User: The target is a gene transfer agent family protein from Asticcacaulis: MSASDTPLINKARGEVVACIGGKDLRLCVTLKALAELETHFDVTGFEALAAKLATMGAKDVWAVLKALVLDEIELPVLHISLAEAIEAIVAAFRAMNDD

The starting nanobody, numbered sequentially, is: QVQLQESGGGLVQAGGSLRLSCAASGRTRFIFATGWYRQAPGKEREFVATILVGGDTEYADSVKGRFTISRDNAKNTVYLQMNSLKPEDTAVYYCAAGIVFRGGIPVTDAGEYDYWGQGTQVTVSS

Predicted structure:
């Protein structure tokens, strides 16, 4: 992989790169992502959504990761660990706090 | 960034009570857990209590039944009500906040917390 192998990201938008299933993917907590998550968890508003995220189970982690990935790519489900997915999700939400 | 400011520490007699406050400022929308840790001189920092954004709480066994953690969302402040204080509770108390996705598993590892206050001294005299 060359010096340009890392995806270009817009840090001002809160985009991050995470290594997921051996691939460097771009993640971001976008308005679209939040709307998708509200639908998945059947809640309205970020406070209710945050409560669901804090207690989410393994099946939910997949839905959350999928909503946050910006790249149009099929995630290699069989090769992604739970820890890997959670770390990526945490990094995306942390980026929204760190401006 | 998130900034945390503790207040409410002080000197109190054994059996007494104190209420600690942790006021959060900055970009606090994406905080999922807020908790309290304490450190006595020469000892490792230990977990005291935590409250998740949904309201679920967890306490260290040594404080269960005596301490109560709560949150006032309007003031963006988390409280630790400490009753029946003992000399063993003497420590610097730190507020900590972070992004935690543990599926309901207690958040007791200090490494799970991203933001820390400067601490407030609690001294319990016998």
């Amino acid at each position: 992989m060359s010096a340009s192998d890392t995806p270009l990201i817009n840090k001002a938008r809160g985009e991050v790169v995470a290594c997921i299933g051996g691939k460097d993917l771009r993640l971001c907590v976008t308005l679209k992502a939040l709307a998708e998550l509200e639908t998945h968890f059947d809640v309205t508003g970020f406070e209710a959504l945050a409560a669901k995220l804090a207690t989410m189970g393994a099946k939910d982690v997949w839905a959350v990761l999928k909503a946050l990935v910006l790249d149009e790519i099929e995630l290699p489900v069989l090769h992604i660990s739970l820890a890997e997915a959670i770390e990526a999700i945490v990094a995306a939400f942390r980026a929204m706090n760190d401006d | 960034q998130v900034q945390l400011q503790e207040s409410g520490g002080g000197l109190v007699q054994a059996g007494g009570s104190l209420r600690l406050s942790c006021a959060a400022s900055g970009r606090t929308r994406f905080i999922f857990a807020t908790g309290w840790y304490r450190q006595a001189p020469g000892k490792e920092r230990e977990f005291v209590a935590t409250i998740l954004v949904g309201g679920d709480t967890e306490y260290a066994d040594s404080v269960k039944g005596r301490f109560t953690i709560s949150r006032d969302n309007a003031k963006n402040t988390v409280y630790l009500q400490m009753n029946s204080l003992k000399p063993e509770d003497t420590a610097v108390y730190y507020c900590a906040a972070g992004i935690v996705f543990r599926g309901g598993i207690p958040v007791t590892d200090a490494g799970e917390y991203d933001y820390w206050g400067q601490g407030t001294q609690v001294t319990v005299s016998s």

Expert: All structures and binding outcomes here come from prediction rather than measurement.

User: What does glutamate in place of the binder's Phe30 do?

Expert: It is predicted to weaken binding. Phe30, in CDR1, rests against the target's Phe46, Phe93, Met96 and Asn97, and its backbone hydrogen-bonds to Asn97. The candidate has no reliable placement, probably because a charge suits this largely nonpolar patch poorly.

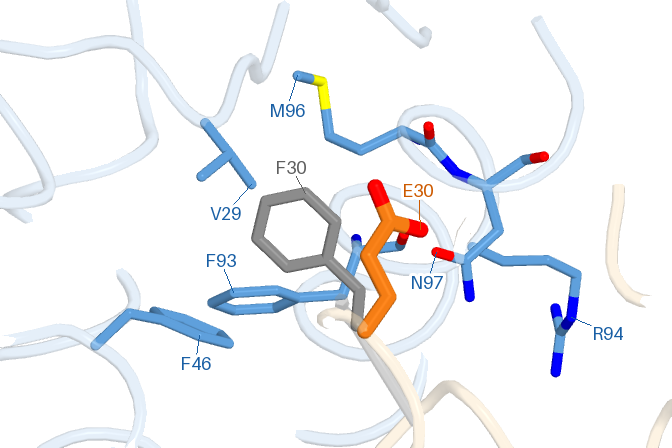
Glutamate (orange) in place of Phe30 (gray), overlaid on the earlier pose, with target Phe46, Phe93 and Met96 (blue). Here and below, any dashes link polar atoms that lie close in one sampled model; the discussion ignores those that don't recur across predictions.

User: And tryptophan in place of Arg29?

Expert: This is predicted to destabilize the complex. Arg29 in CDR1 lies against target Phe46. A rigid indole may fit there less readily than a flexible chain, but its position is uncertain.

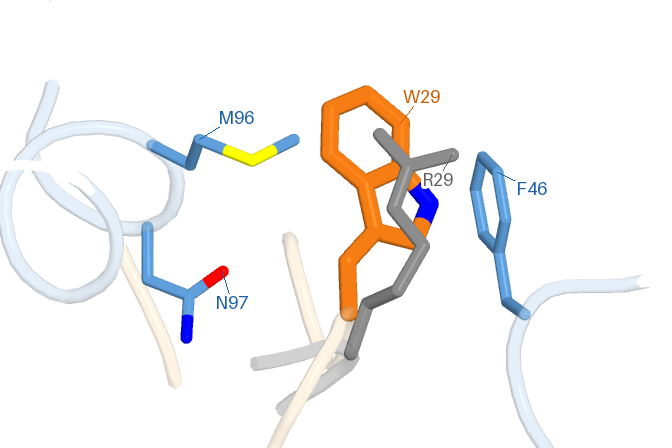
Tryptophan in place of Arg29, with target Phe46, Met96 and Asn97.

User: Tyrosine in place of Phe32?

Expert: Binding is predicted to weaken sharply. This CDR1 ring nestles among target Ala50, Leu53, Ala54 and Phe93. No dependable pose emerges with tyrosine, suggesting that these nonpolar neighbors cannot accommodate even an added hydroxyl.

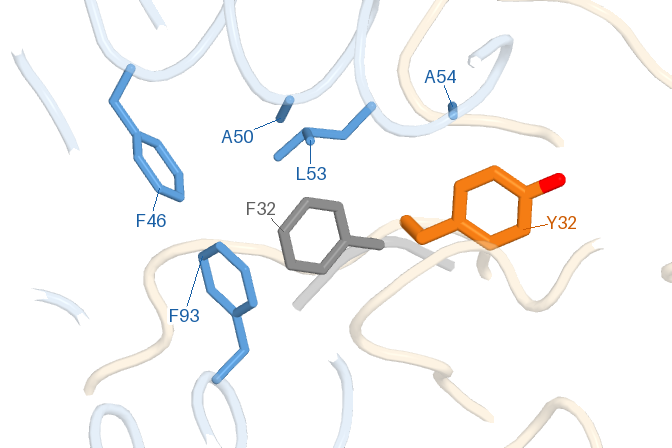
Tyrosine in place of Phe32, with target Ala50, Leu53 and Phe93.

User: How about histidine in place of Tyr115?

Expert: It is predicted to destabilize the complex. Tyr115 in CDR3 only grazes target Arg94, Asn97 and Asp98, so its contacts hardly explain why the candidate fails to dock convincingly.

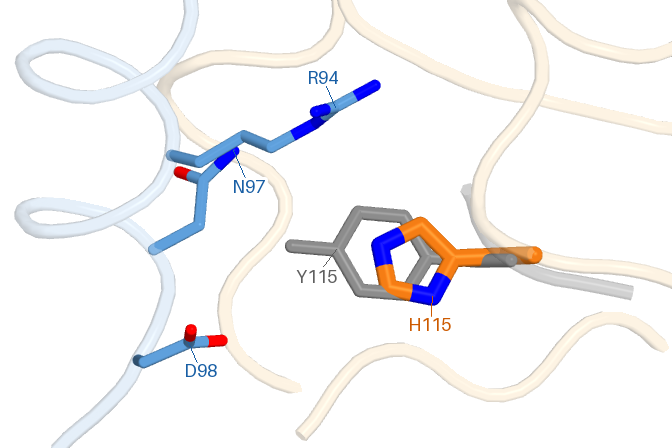
Histidine in place of Tyr115, with target Arg94, Asn97 and Asp98.

User: Tyrosine in place of Gly54?

Expert: That is predicted to weaken binding greatly. This CDR2 glycine just brushes target Ala51. Tyrosine leaves the pose unresolved, perhaps by crowding the target or straining the loop.

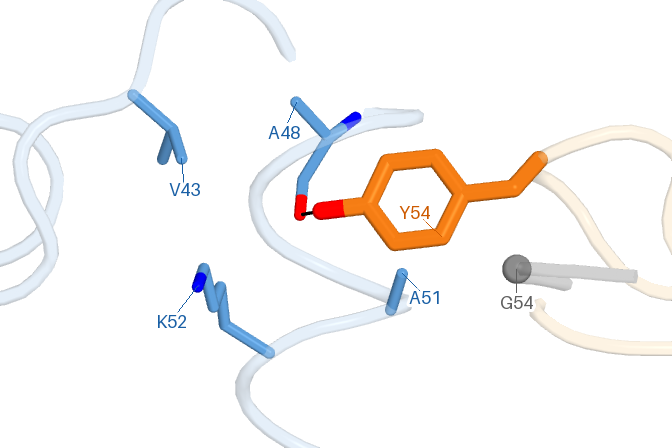
Tyrosine in place of Gly54, with target Ala48, Ala51 and Lys52.

User: Glutamate in place of Phe32, with lysine in place of Tyr115?

Expert: Together they are predicted to destabilize the complex severely, and no trustworthy arrangement remains. A charge where Phe32 meets target Leu53 and Phe93 is a plausible cause, though Tyr115's light contacts are also at stake.

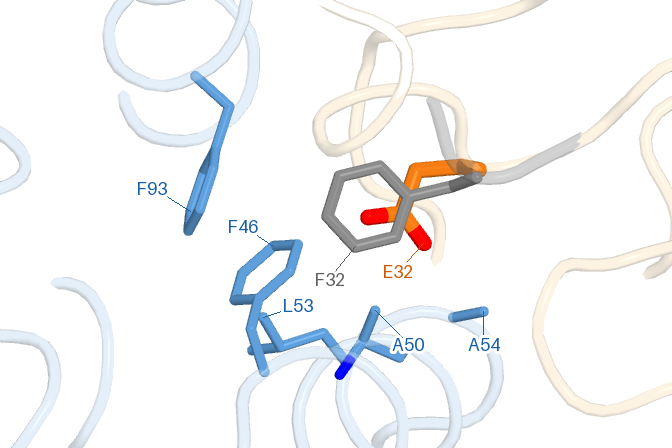
Glutamate in place of Phe32, overlaid on the earlier pose, with target Leu53 and Phe93.

User: Glutamate in place of Arg102, with asparagine in place of Asp114?

Expert: This CDR3 pair is predicted to weaken binding markedly. Arg102 only skims target Ala54, whereas Asp114 forms a salt bridge with target Arg94 that neutral asparagine cannot keep. The new pose is uncertain, and either substitution could contribute.

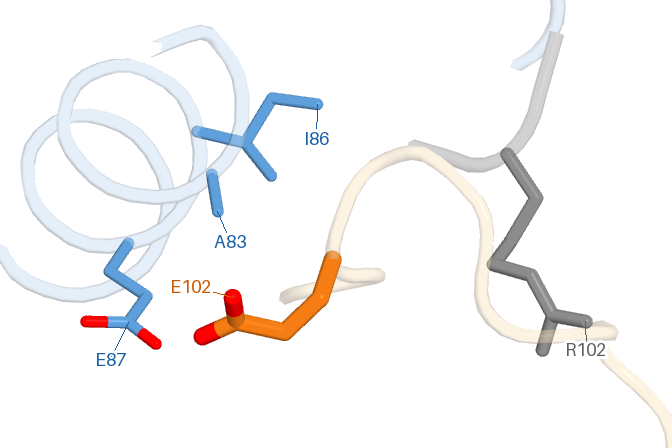
Glutamate in place of Arg102, overlaid on the earlier pose, with target Ala83, Ile86 and Glu87.

User: Valine in place of Ile105?

Expert: Predicted binding is essentially unchanged. Neither side chain makes lasting contact with the target from this CDR3 position, and the starting nanobody remains the current lead.

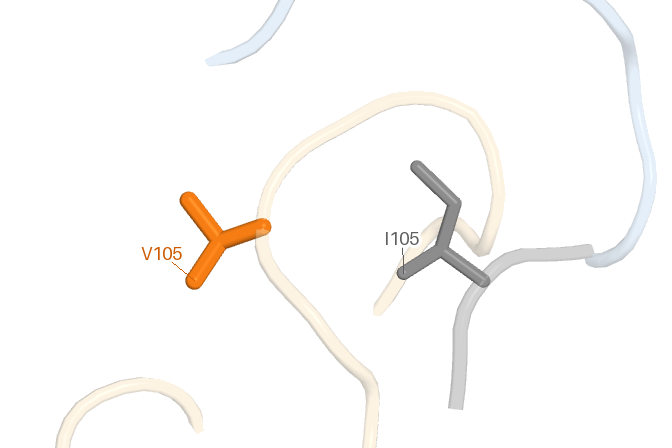
Valine in place of Ile105, with the earlier binder overlaid on the new pose and no target residue close enough to show.

User: Tryptophan in place of Arg27, with arginine in place of Tyr115?

Expert: The pair is predicted to destabilize the complex. Arg27 in CDR1 touches target Asn97 and pairs with the charge of target Asp99. Losing that salt bridge may matter, but Tyr115 changes too, and the candidate cannot be placed reliably.

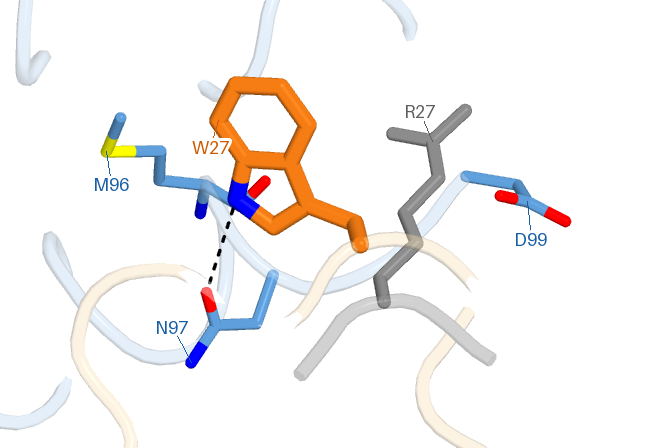
Tryptophan in place of Arg27, with target Met96, Asn97 and Asp99.

User: Leucine in place of Ile99, with threonine in place of Arg102?

Expert: These are predicted to weaken binding substantially. Ile99 in CDR3 sits against target Val90, Phe93 and Arg94, while Arg102 makes little contact. Leucine's different branching may fit poorly, although two substitutions and an unsettled pose leave the cause open.

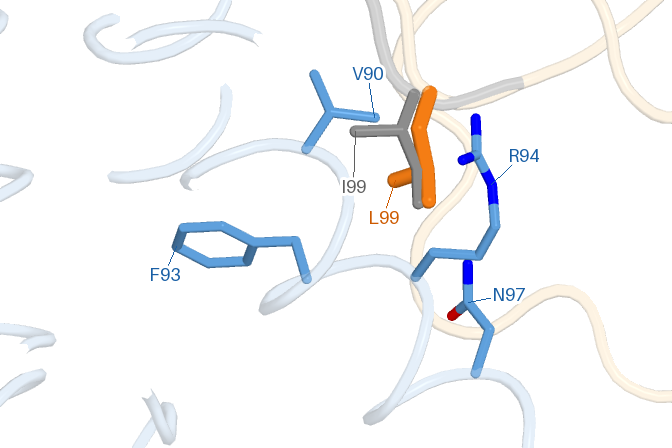
Leucine in place of Ile99, with target Val90, Phe93 and Arg94.

User: Arginine in place of Ile105?

Expert: It is predicted to strengthen binding. Where isoleucine has no steady partner, the longer, positive arginine reaches target Glu87, and that salt bridge likely explains the gain. The binder's Phe30 also picks up target Val29. This candidate becomes the current lead.

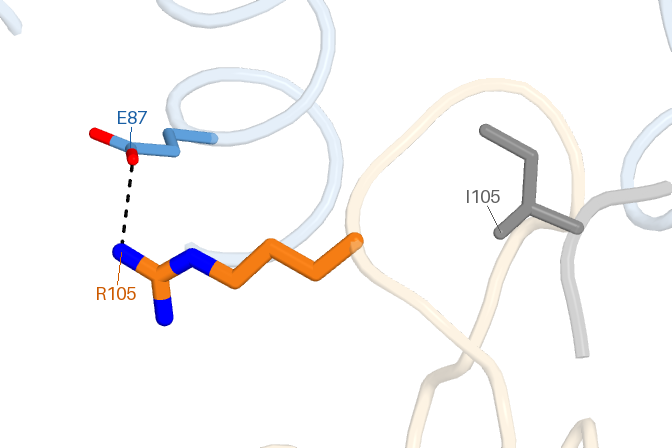
Arginine in place of Ile105, with target Glu87 and the earlier binder overlaid on the new pose.

User: Leucine in place of Gly103?

Expert: This is predicted to stabilize the complex. The CDR3 glycine scarcely reaches target Met56, Leu82 and Ile86, whereas leucine settles against Met56 and Ile86. The added nonpolar contact apparently outweighs three losses: binder Asn73's hydrogen bond to target Glu47, Phe101's contact with target Ala54, and Arg105's salt bridge. Leu103 joins Arg105 in the current lead.

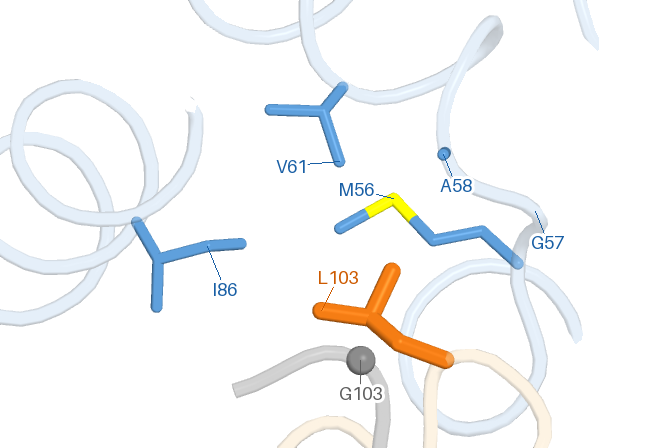
Leucine in place of Gly103, with target Met56, Gly57 and Ile86.

User: Glutamine in place of Thr28, with leucine in place of Phe30?

Expert: Binding is predicted to weaken. Neither residue at 28 engages the target steadily. Leu30 keeps most of the ring's contacts but loses target Val29, so it may underfill the patch. Elsewhere, binder Arg29 trades target Phe46 for Asn97 and Asp99, while binder Arg27 and Leu103 lose their packing against target Asn97 and Met56, respectively.

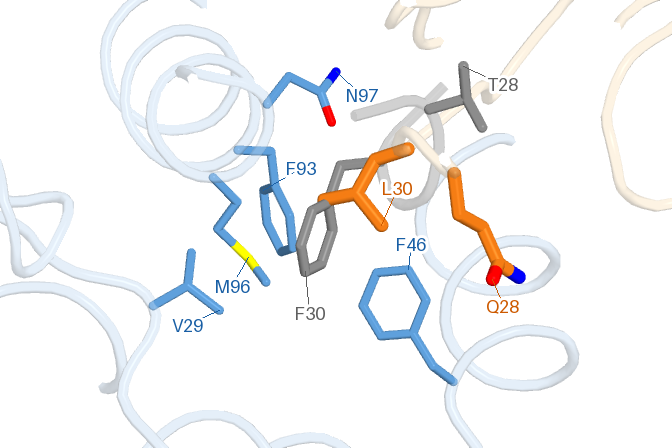
Leucine in place of Phe30 and glutamine in place of Thr28, with target Val29, Phe46 and Phe93.

User: Leucine in place of Arg29, with valine in place of Ile99?

Expert: The combination is predicted to strengthen binding. Leu29 still meets target Phe46, and Val99 keeps target Val90, Phe93 and Arg94. The binder's Leu52 and Phe101 gain contact with target Ala54, and its framework Asn73 regains the bond to Glu47. The smaller side chains may let the surfaces seat more closely, though neither can be credited alone. Both enter the current lead.

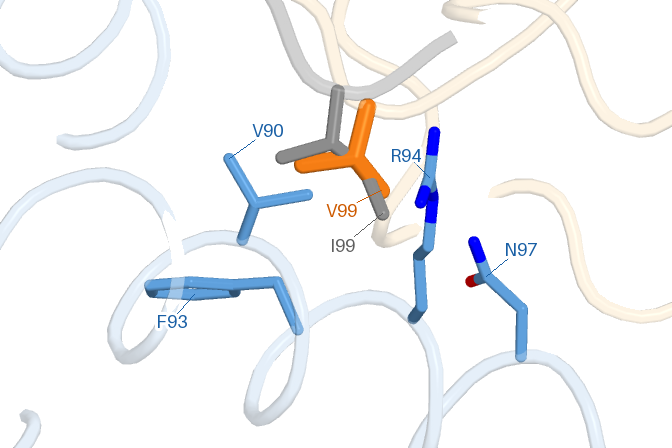
Valine in place of Ile99, with target Val90, Phe93 and Arg94.

User: Aspartate in place of Leu29, with asparagine in place of Tyr115?

Expert: They are predicted to destabilize the complex. Asp29 hardly reaches target Phe46, and Asn115 loses the contact Tyr115 now makes with target Asn97. Short polar side chains probably cover these spots poorly. Packing against target Ala54 and Gly57 is also lost elsewhere.

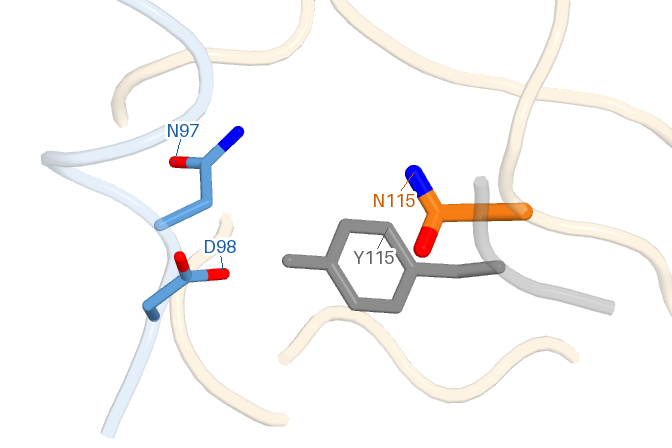
Asparagine in place of Tyr115, with target Asn97 and Asp98.

User: Tryptophan in place of Arg102?

Expert: It is predicted to weaken binding drastically. In the current lead, Arg102 lies along target Thr55 and shares a backbone hydrogen bond with target Ala54. Tryptophan keeps the bond but loses Thr55, perhaps because its ring cannot follow arginine's path.

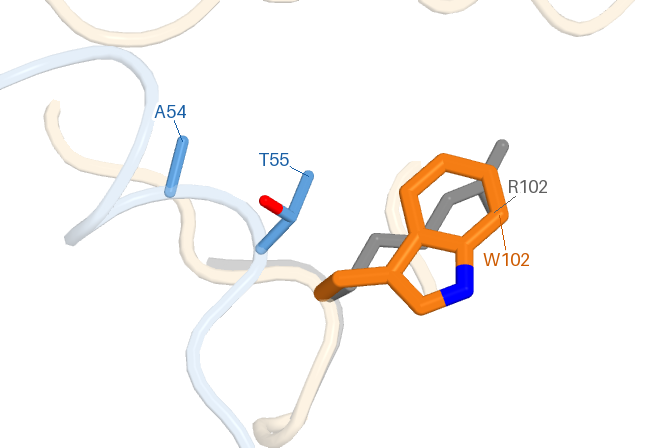
Tryptophan in place of Arg102, with target Ala54 and Thr55.

User: And aspartate in place of Arg102?

Expert: That is also predicted to weaken binding, though less than tryptophan. Again the backbone bond survives and the Thr55 contact goes, suggesting that arginine's side chain matters. Binder Leu52 loses target Ala54, while binder Arg27 gains a salt bridge to target Asp99.

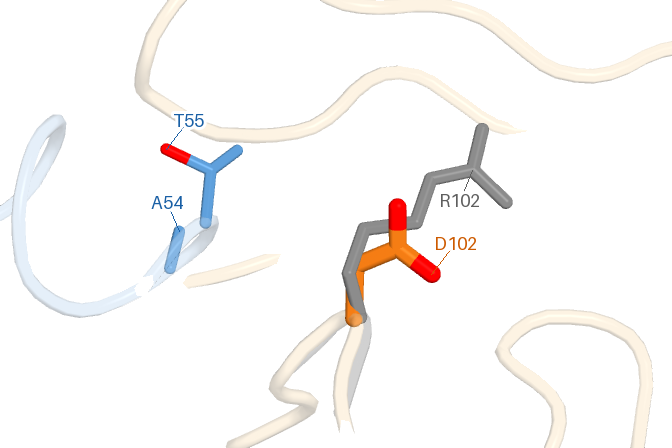
Aspartate in place of Arg102, with target Ala54 and Thr55.

User: Leucine in place of Val99, with methionine in place of Leu103?

Expert: This candidate is predicted to destabilize the complex strongly. Met103 retains leucine's present partners, target Gly57, Ala58, Leu82 and Ile86, but Leu99 loses target Val90. Binder Val53 gains target Ala51, yet binder Phe32, Leu52 and Gly111 lose target Phe93, Ala54 and Arg94, respectively. Leucine at 99 is again the suspect, without being isolated.

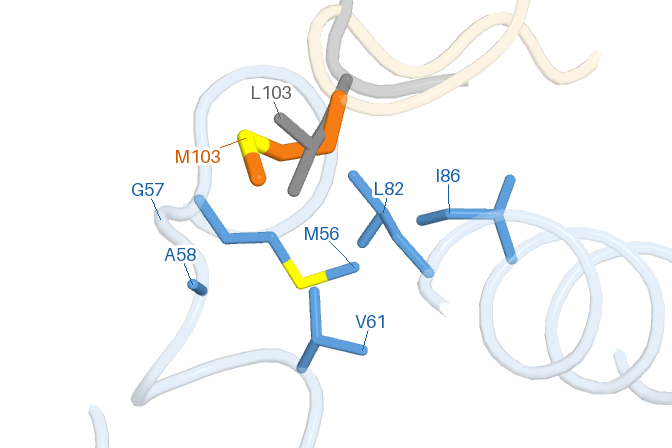
Methionine in place of Leu103, with target Gly57, Ala58, Leu82 and Ile86.

User: Asparagine in place of Leu52?

Expert: Binding is predicted to weaken greatly. Leu52 in CDR2 covers target Ala54, and with asparagine no credible pose appears. A polar amide is presumably a poor partner for alanine's methyl group.

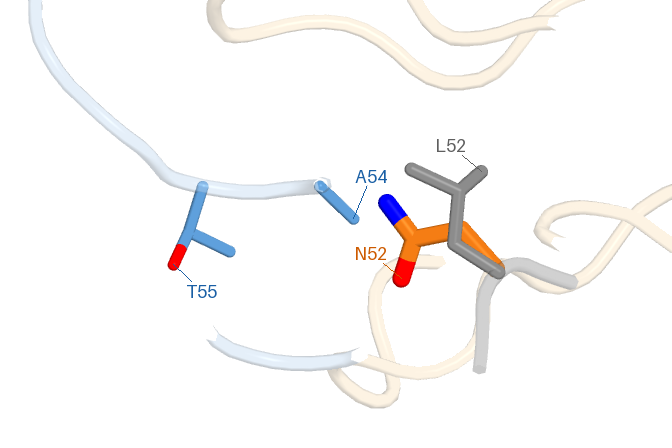
Asparagine in place of Leu52, with target Ala54 and Thr55.

User: Which design comes out best overall?

Expert: The current lead, carrying Leu29, Val99, Leu103 and Arg105, is predicted to bind far more strongly than the starting nanobody. Its interface is modelled with confidence and again includes Arg105's salt bridge to target Glu87.

Its sequence is: QVQLQESGGGLVQAGGSLRLSCAASGRTLFIFATGWYRQAPGKEREFVATILVGGDTEYADSVKGRFTISRDNAKNTVYLQMNSLKPEDTAVYYCAAGVVFRLGRPVTDAGEYDYWGQGTQVTVSS

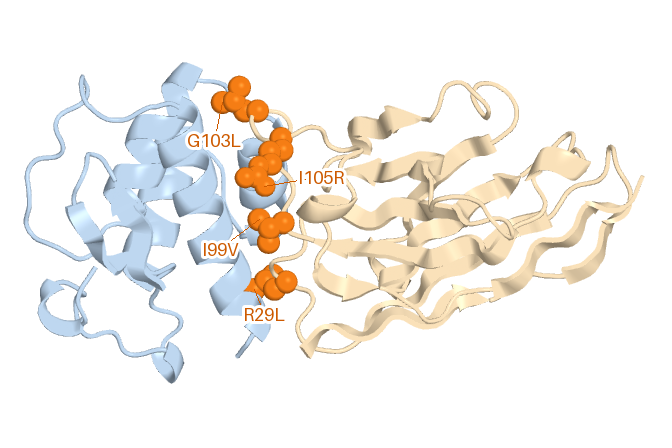
The whole final complex, with the target pale blue, the binder pale orange and the substituted side chains as orange spheres.

User: What does this target want from a binder?

Expert: The predictions favor a closely fitted nonpolar core. Binder Phe30 and Phe32 cover target Phe46 and Phe93, Phe101 spans target Leu53 and Val90, Leu52 meets target Ala54, and Leu103 reaches target Ile86. Leucine at 29 and valine at 99 are favored as a pair.

Around that core, they favor complementary charges, with binder Arg105 facing target Glu87 and Asp114 facing target Arg94. They also favor keeping arginine at 102 along target Thr55, and tyrosine at 115 beside target Asn97.

They disfavor added polarity at binder positions 30, 32 and 52, large rings at 29, 54 and 102, and aspartate at 102. Leucine at 99 also looks unfavorable, though only on the evidence of paired substitutions.